# A nanobody against the D-alanyl carrier protein of Streptococcus pneumoniae

The starting design is a 112-residue nanobody (VHH) that sits against a largely helical face of the D-alanyl carrier protein from Streptococcus pneumoniae. All structures and binding outcomes here are computed predictions, not laboratory measurements.

Target sequence: MDIKSEVIEIIDELFMEDVSDMMDEDLFDAGVLDSMGTVELIVEIENRFDIRVPVTEFGRDDWNTANKIIAGIVELQNA

Starting design: EVQLVESGGGLVQAGGSLRLSCVASGIDISDDLMAWYRQPPGNERDWVATIVGDYAVYADSVKGRFTVSRDNAKNTLYLQMNSLEPEDTATYYCWDYDNKIWGQGTLVTVSS

Predicted starting complex, target first:
Amino acid sequence: MDIKSEVIEIIDELFMEDVSDMMDEDLFDAGVLDSMGTVELIVEIENRFDIRVPVTEFGRDDWNTANKIIAGIVELQNA
Amino acid sequence: EVQLVESGGGLVQAGGSLRLSCVASGIDISDDLMAWYRQPPGNERDWVATIVGDYAVYADSVKGRFTVSRDNAKNTLYLQMNSLEPEDTATYYCWDYDNKIWGQGTLVTVSS
Repeated sequence: MDIKSEVIEIIDELFMEDVSDMMDEDLFDAGVLDSMGTVELIVEIENRFDIRVPVTEFGRDDWNTANKIIAGIVELQNA
Repeated sequence: EVQLVESGGGLVQAGGSLRLSCVASGIDISDDLMAWYRQPPGNERDWVATIVGDYAVYADSVKGRFTVSRDNAKNTLYLQMNSLEPEDTATYYCWDYDNKIWGQGTLVTVSS
């Protein structure tokens, strides 16, 4: 399963939302994600992709869309 | 036949620029996660950059000098390489994460 499919699946598992048609929409404005949900998302991403997400480098604007989340994962996998 | 074909490589002086192309055939890469990798002579293949939707992320060694883009009408991924250094000498490959295919590669040689 590719990274894009994994991210869509994680969001669906955690928040019961299918974001496949809204990959560039702000997930906070759409009501999919909030501060507590962000913590859950980060933990699941770290486990699923075997990476570490540095909290001091994580900003809302950096991860507020599904495509930005994917880009962040790719960058961290190659750090 | 499904393939990715890179072009635009060649010999360039340090400080110069090149634009690489990766043309896809047999698949549509418009919505795909696409990347550039490079393999320096005698070394392993290293990640260079990935494009995700309209966003791109870059290896630290190329950040600020390289820009990835795509033209969906031409089914083509580009890598604009500026301020080239001898350490950028490598065979450059495009990679499609969605379809899991590599291009054949294009050689870039940067001389001092």

Numbering is sequential along each chain and follows no antibody scheme. The binder's CDR2 residues Thr50, Val52, Tyr55 and Val57, with framework Trp47, lie along the target helix spanning Asn67 to Asn78. Binder Leu33 in CDR1 and Tyr97 in CDR3 reach the target's N-terminal end. Salt bridges join binder Lys63 to target Glu75 and binder Asp98 to target Lys4.

Every replacement is in the binder, and each mutant is made from, and compared with, the best design so far.

## 1. Leu33Tyr + Val57Asp

Leu33 rests against target Lys4 and Ile70, and Val57 against target Ala71, Val74 and Glu75. What do a ring and an acid do here?

Prediction: The mutant scores far below the starting design and has no reliable pose. Tyrosine may crowd the interface, or aspartate may repel target Glu75.

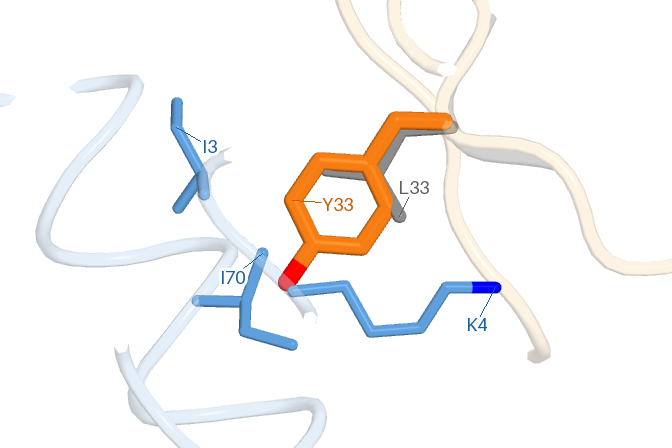
Leu33Tyr overlaid on the earlier pose, with the old side chain gray, the new one orange, and target Ile3, Lys4 and Ile70 blue. Only one of the repeated predictions is pictured each time, with dashes for its possible hydrogen bonds; a bond that most other predictions lack is treated as absent in the text.

## 2. Val52Leu + Tyr55Leu

Val52 contacts target Asn67, Ile70 and Ala71, while Tyr55 leans on target Lys68. How do two leucines fare?

Prediction: Predicted binding is greatly reduced, and the binder's placement becomes uncertain. Leucine may be too long for valine's space, though either replacement could be responsible.

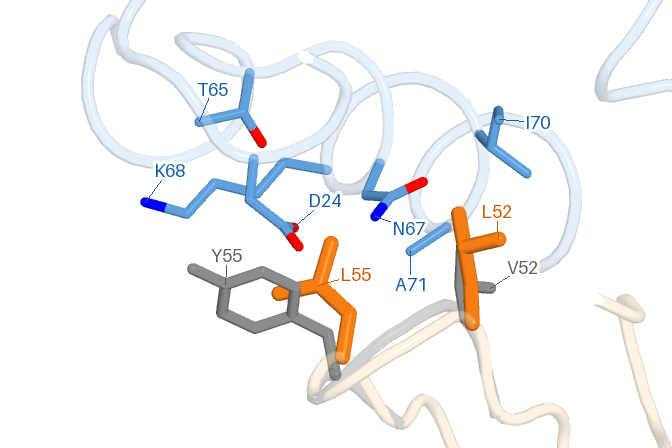
Val52Leu + Tyr55Leu overlaid on the earlier pose, near target Asn67, Lys68, Ile70 and Ala71.

## 3. Leu33Asp

What happens when Leu33, beside target Lys4 and Ile70, becomes an acid?

Prediction: The mutant ranks far lower, with no dependable pose. Burying a charge against isoleucine probably costs more than any attraction to lysine returns.

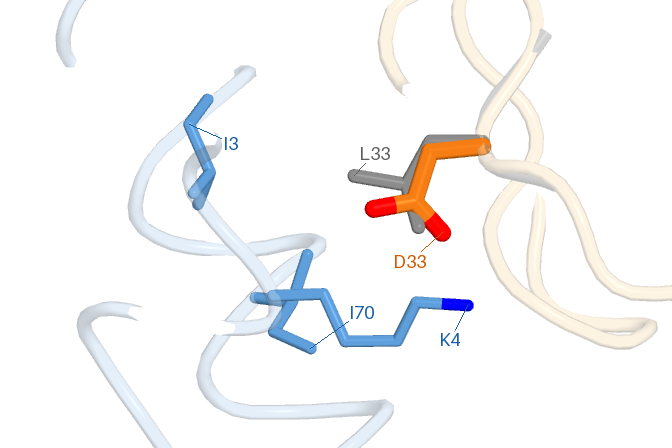
Leu33Asp overlaid on the earlier pose, with target Ile3, Lys4 and Ile70.

## 4. Asp32Tyr + Tyr58Lys

Asp32 only grazes target Lys4, as Tyr58 does target Glu75. Does replacing them matter?

Prediction: It scores below the starting design. Tyr32 makes no lasting contact, Lys58 merely brushes target Glu75, and binder Asp98 loses its salt bridge to target Lys4, which may explain the drop.

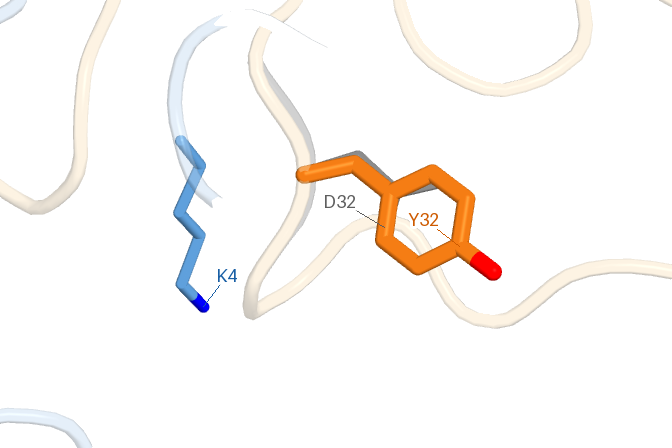
Asp32Tyr beside target Lys4.

## 5. Thr50Tyr

Thr50 sits against target Val74. What does an aromatic side chain do there?

Prediction: Predicted binding is sharply reduced, and no clear pose emerges. The space facing the helix is probably too tight for a ring.

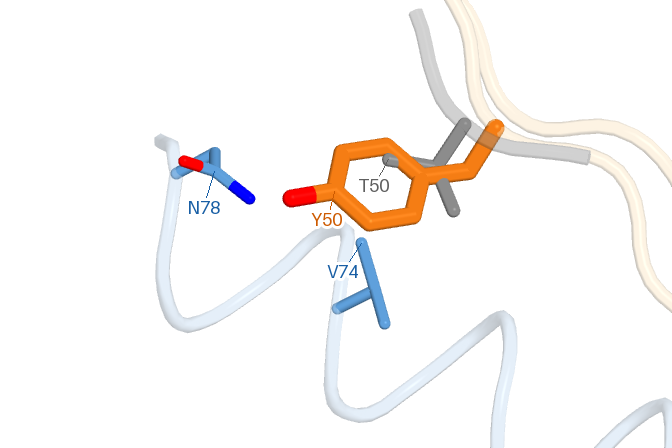
Thr50Tyr with target Val74 and Asn78.

## 6. Val52Lys + Lys100Tyr

Val52 meets target Asn67, Ile70 and Ala71, whereas Lys100 in CDR3 scarcely reaches target Asp2. How does this pair rank?

Prediction: It ranks far lower and cannot be placed with confidence. A long, charged lysine in a partly nonpolar site is a plausible cause, though it is not tested alone.

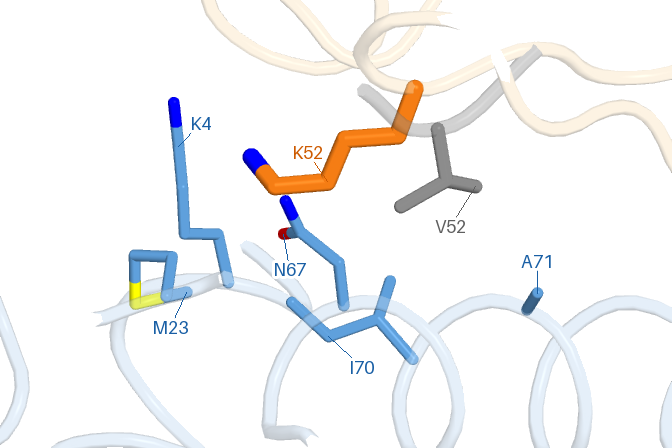
Val52Lys overlaid on the earlier pose, near target Asn67, Ile70 and Ala71.

## 7. Tyr58Glu

Tyr58 makes only glancing contact with target Glu75. What follows when it becomes glutamate?

Prediction: Predicted binding is improved, making this the best design so far. Glu58 has no stable target contact. Binder Leu33 gains target Val74 and binder Trp47 gains target Glu75, but binder Val52 loses target Ala71 and binder Asp60 nears the like-charged Glu75. These mixed shifts do not clearly explain the gain.

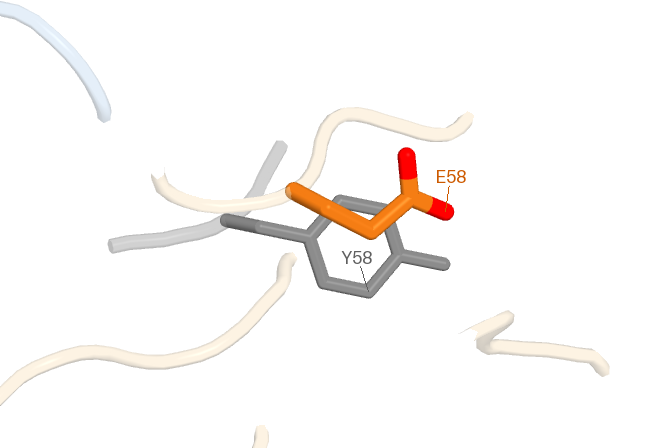
Tyr58Glu, with no target residue close enough to draw.

## 8. Leu33Trp + Val52Thr

Leu33 now touches target Ile3, Ile70 and Val74, and Val52 touches target Asn67 and Ile70. What comes of adding bulk at one and polarity at the other?

Prediction: The mutant scores far below the best design so far, without a trustworthy pose. Tryptophan may overfill its site, or threonine's hydroxyl may sit poorly against isoleucine.

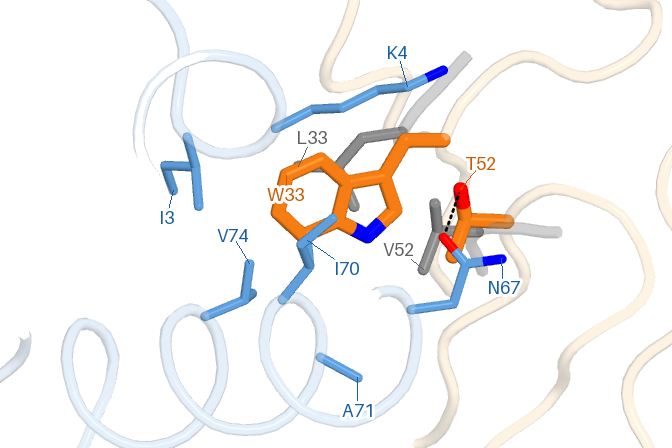
Leu33Trp + Val52Thr with target Ile3, Asn67, Ile70 and Val74.

## 9. Gly53Met

Gly53 in CDR2 lies just within reach of target Asp24 and Asn67. What does giving it a side chain do?

Prediction: Predicted binding is greatly reduced. Met53 presses against target Asp24, while binder Tyr97 loses target Ile3 and binder Asp98 moves away from target Asp2. The added bulk may tilt the binder.

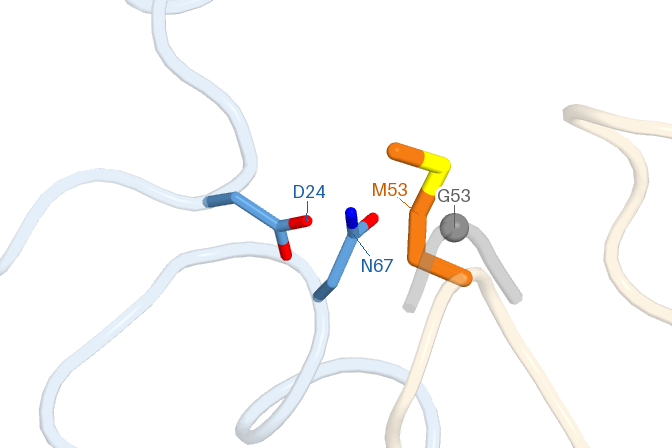
Gly53Met with target Asp24 and Asn67.

## 10. Tyr55Ser + Tyr97Asp

Tyr55 lies against target Lys68 and Ala71, and Tyr97 against target Ile3 and Val74. How do small polar residues compare with these rings?

Prediction: The mutant ranks far higher, and both replacements are carried forward. Ser55 fits against target Asn67 and Lys68 and hydrogen-bonds to the latter's backbone. Asp97 sits near the like-charged target Asp2, and binder Leu33 loses its nonpolar contacts. The new hydrogen bond or relief of crowding may outweigh those costs, but neither replacement can be credited alone.

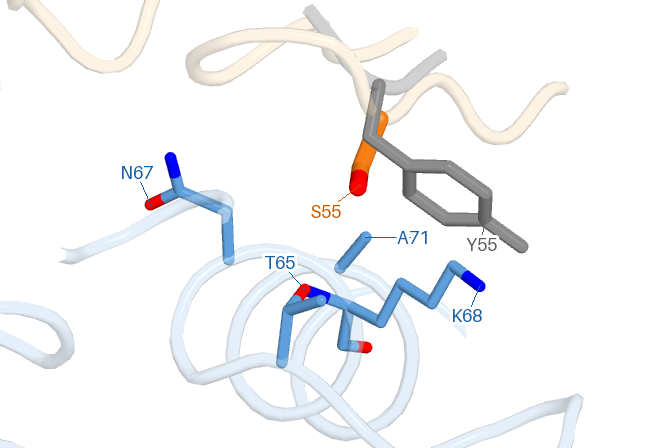
Tyr55Ser with target Thr65, Asn67, Lys68 and Ala71.

## 11. Asp54Pro + Val57Ile

Asp54 rests on target Asp24 despite their like charges and forms a backbone hydrogen bond to it. Val57 contacts target Ala71 and Glu75. What do proline and isoleucine change?

Prediction: Predicted binding is reduced. Pro54 keeps the contact but not the hydrogen bond, and Ile57 retains only target Glu75. Binder Ser55 loses its hold, although binder Leu33 and Asp97 gain contacts. Proline's lack of an amide hydrogen, or isoleucine's extra bulk, may unseat CDR2.

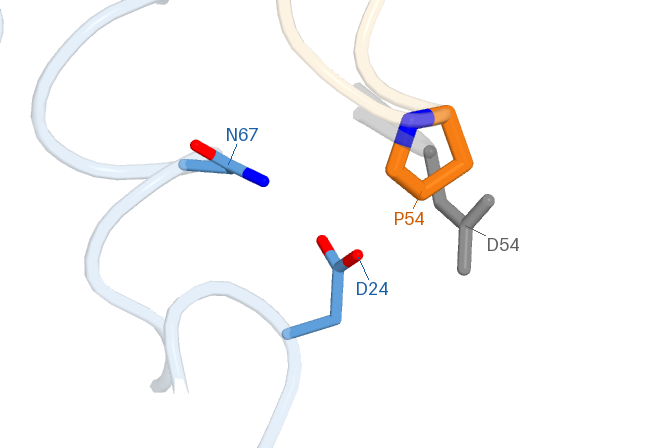
Asp54Pro with target Asp24 and Asn67.

## 12. Gly53Phe

Gly53 still skims target Asp24 and Asn67. How does phenylalanine fare in its place?

Prediction: It scores far below the best design so far, and the pose is unresolved. The loop probably passes too close to the target to admit a ring.

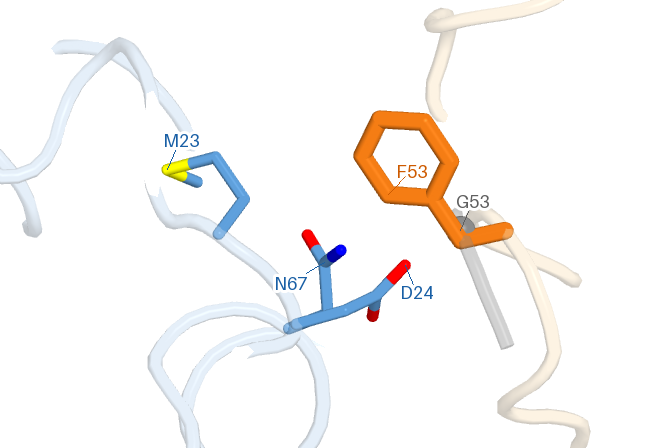
Gly53Phe with target Met23, Asp24 and Asn67.

## 13. Asp54Glu + Asp97Glu

Asp54 contacts target Asp24, and Asp97 lies near target Asp2. What if both acids grow by one carbon?

Prediction: Predicted binding is essentially unchanged, so the aspartates stay. Glu54 preserves the same contacts, including the backbone hydrogen bond, and Glu97 now touches target Asp2. Both sites seem to accept either length.

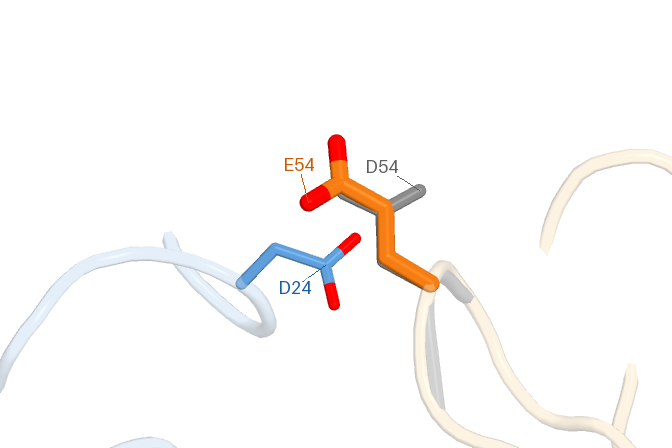
Asp54Glu beside target Asp24.

## 14. Thr50Ser

Thr50 leans on target Val74. What is the effect of removing its methyl group?

Prediction: The mutant scores above the best design so far and takes its place. Ser50 hardly reaches target Val74, but binder Leu33 regains target Ile3, Ile70 and Val74. The smaller residue probably lets leucine settle onto this nonpolar patch.

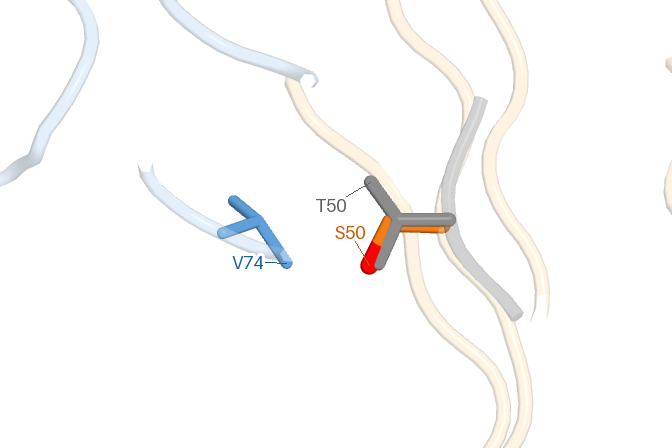
Thr50Ser beside target Val74.

## 15. Gly53Ser + Val57Ala

Gly53 brushes target Asp24 and Asn67, and Val57 sits on target Ala71 and Glu75. What results from enlarging one and trimming the other?

Prediction: The pair ranks far lower. Ser53 hydrogen-bonds to target Asp24 and touches target Asn67, while Ala57 keeps only target Glu75. Binder Val52 picks up target Ala71, but binder Asp54 loses all contact with target Asp24. Serine may displace its neighbor, though alanine's thinner packing could also contribute.

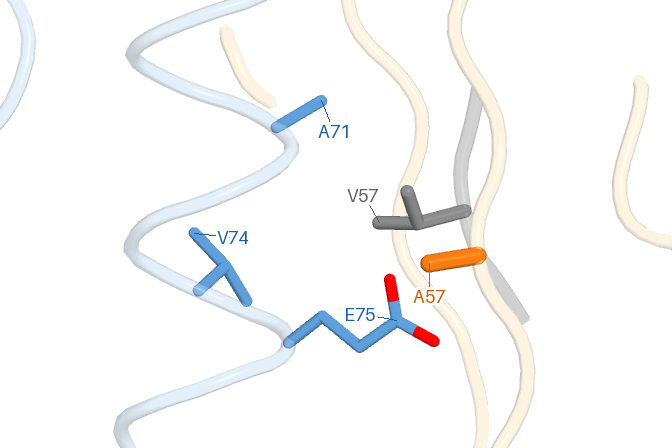
Val57Ala with target Ala71, Val74 and Glu75.

## 16. Glu58Tyr

Glu58 now just grazes target Glu75. What does restoring the original tyrosine do?

Prediction: The mutant ranks about level, and Glu58 stays. Tyr58 is equally peripheral. Binder Val57 and Asp97 gain packing, while binder Ser55 loses its hydrogen bond. Glutamate's earlier advantage apparently depends on the surrounding sequence.

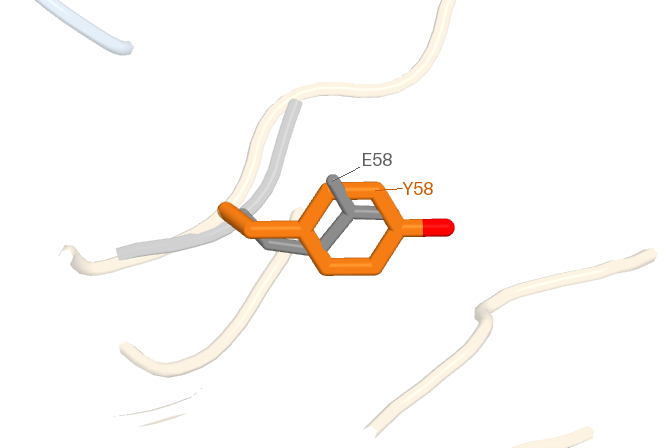
Glu58Tyr, with no target residue near enough to show.

## 17. Val57Ile + Asp97Met

Val57 contacts target Ala71 and Glu75, while Asp97, near target Asp2, hydrogen-bonds to the backbone of target Ile3. How do larger, nonpolar residues compare?

Prediction: Predicted binding is greatly reduced, with no convincing pose. Methionine removes the like-charge pairing but cannot reproduce aspartate's hydrogen bond, and isoleucine may crowd the helix. Their effects cannot be separated.

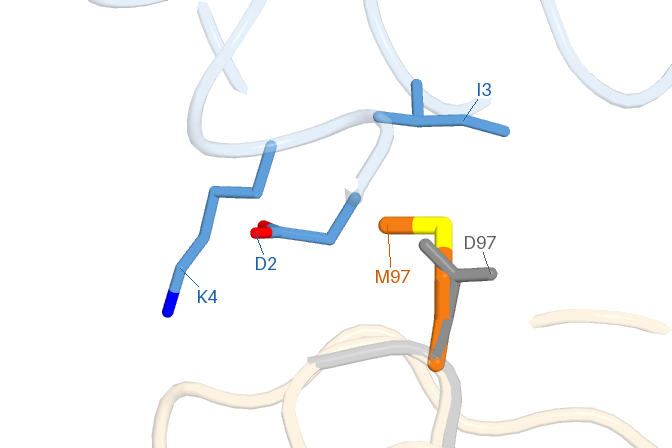
Asp97Met overlaid on the earlier pose, with target Asp2, Ile3 and Lys4.

## 18. Gly53Arg

Gly53 lightly touches target Asp24 and Asn67. What happens with a positive side chain beside that acid?

Prediction: The mutant ranks far lower, and its placement is uncertain. As with the other replacements here, a need for space or for glycine's flexible backbone is the likely reason.

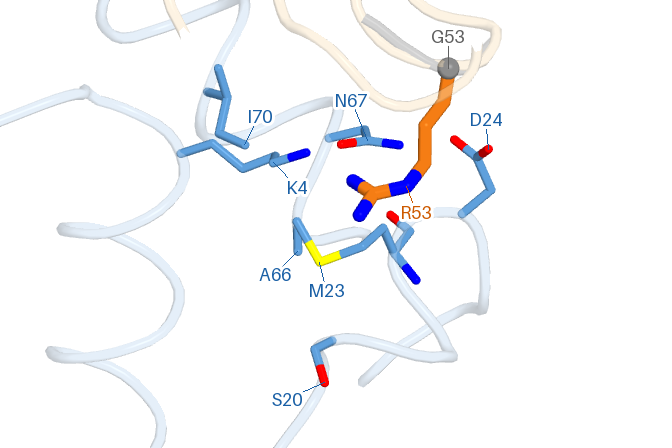
Gly53Arg overlaid on the earlier pose, near target Met23, Asp24, Asn67 and Ile70.

## What this target wants from a binder

The best design overall is mutant 14, which carries Thr50Ser + Tyr55Ser + Tyr58Glu + Tyr97Asp. It ranks far higher than the starting design, and its interface is predicted with confidence.

Final design: EVQLVESGGGLVQAGGSLRLSCVASGIDISDDLMAWYRQPPGNERDWVASIVGDSAVEADSVKGRFTVSRDNAKNTLYLQMNSLEPEDTATYYCWDDDNKIWGQGTLVTVSS

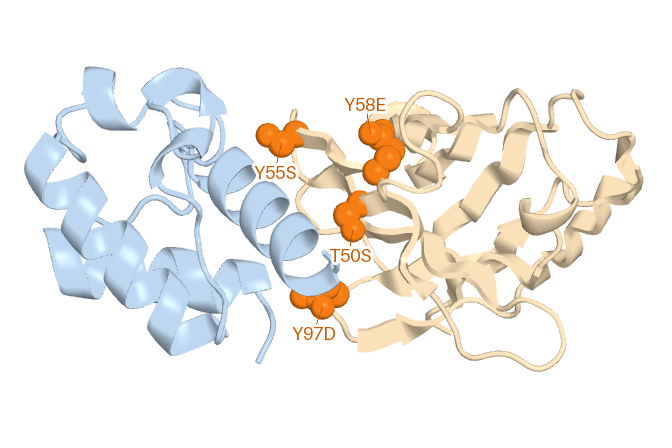
The whole final complex, with the target pale blue, the binder pale orange and side chains that differ from the start as orange spheres.

The predictions favor medium-sized nonpolar side chains at binder positions 33, 52 and 57. Leucine and two valines there cover target Ile3, Ile70, Ala71 and Val74, with binder Trp47 alongside. Around this core, binder Lys63 and Asp98 form salt bridges with target Glu75 and Lys4, respectively.

They also favor a compact CDR2, with serine at 50, glycine at 53, and either acid at 54 keeping the backbone hydrogen bond to target Asp24. Binder Ser55 and Asp97, favored as a pair, both hydrogen-bond to the target's backbone. In the final design, position 58 accepts glutamate or tyrosine.

The predictions disfavor a side chain at 53, a ring at 50 and an acid at 33. Rings at 33, proline at 54 and departures from valine at 52 or 57 also look best avoided, although these appear only alongside other replacements. On this surface, close fit seems a better guide to predicted binding than charge matching alone.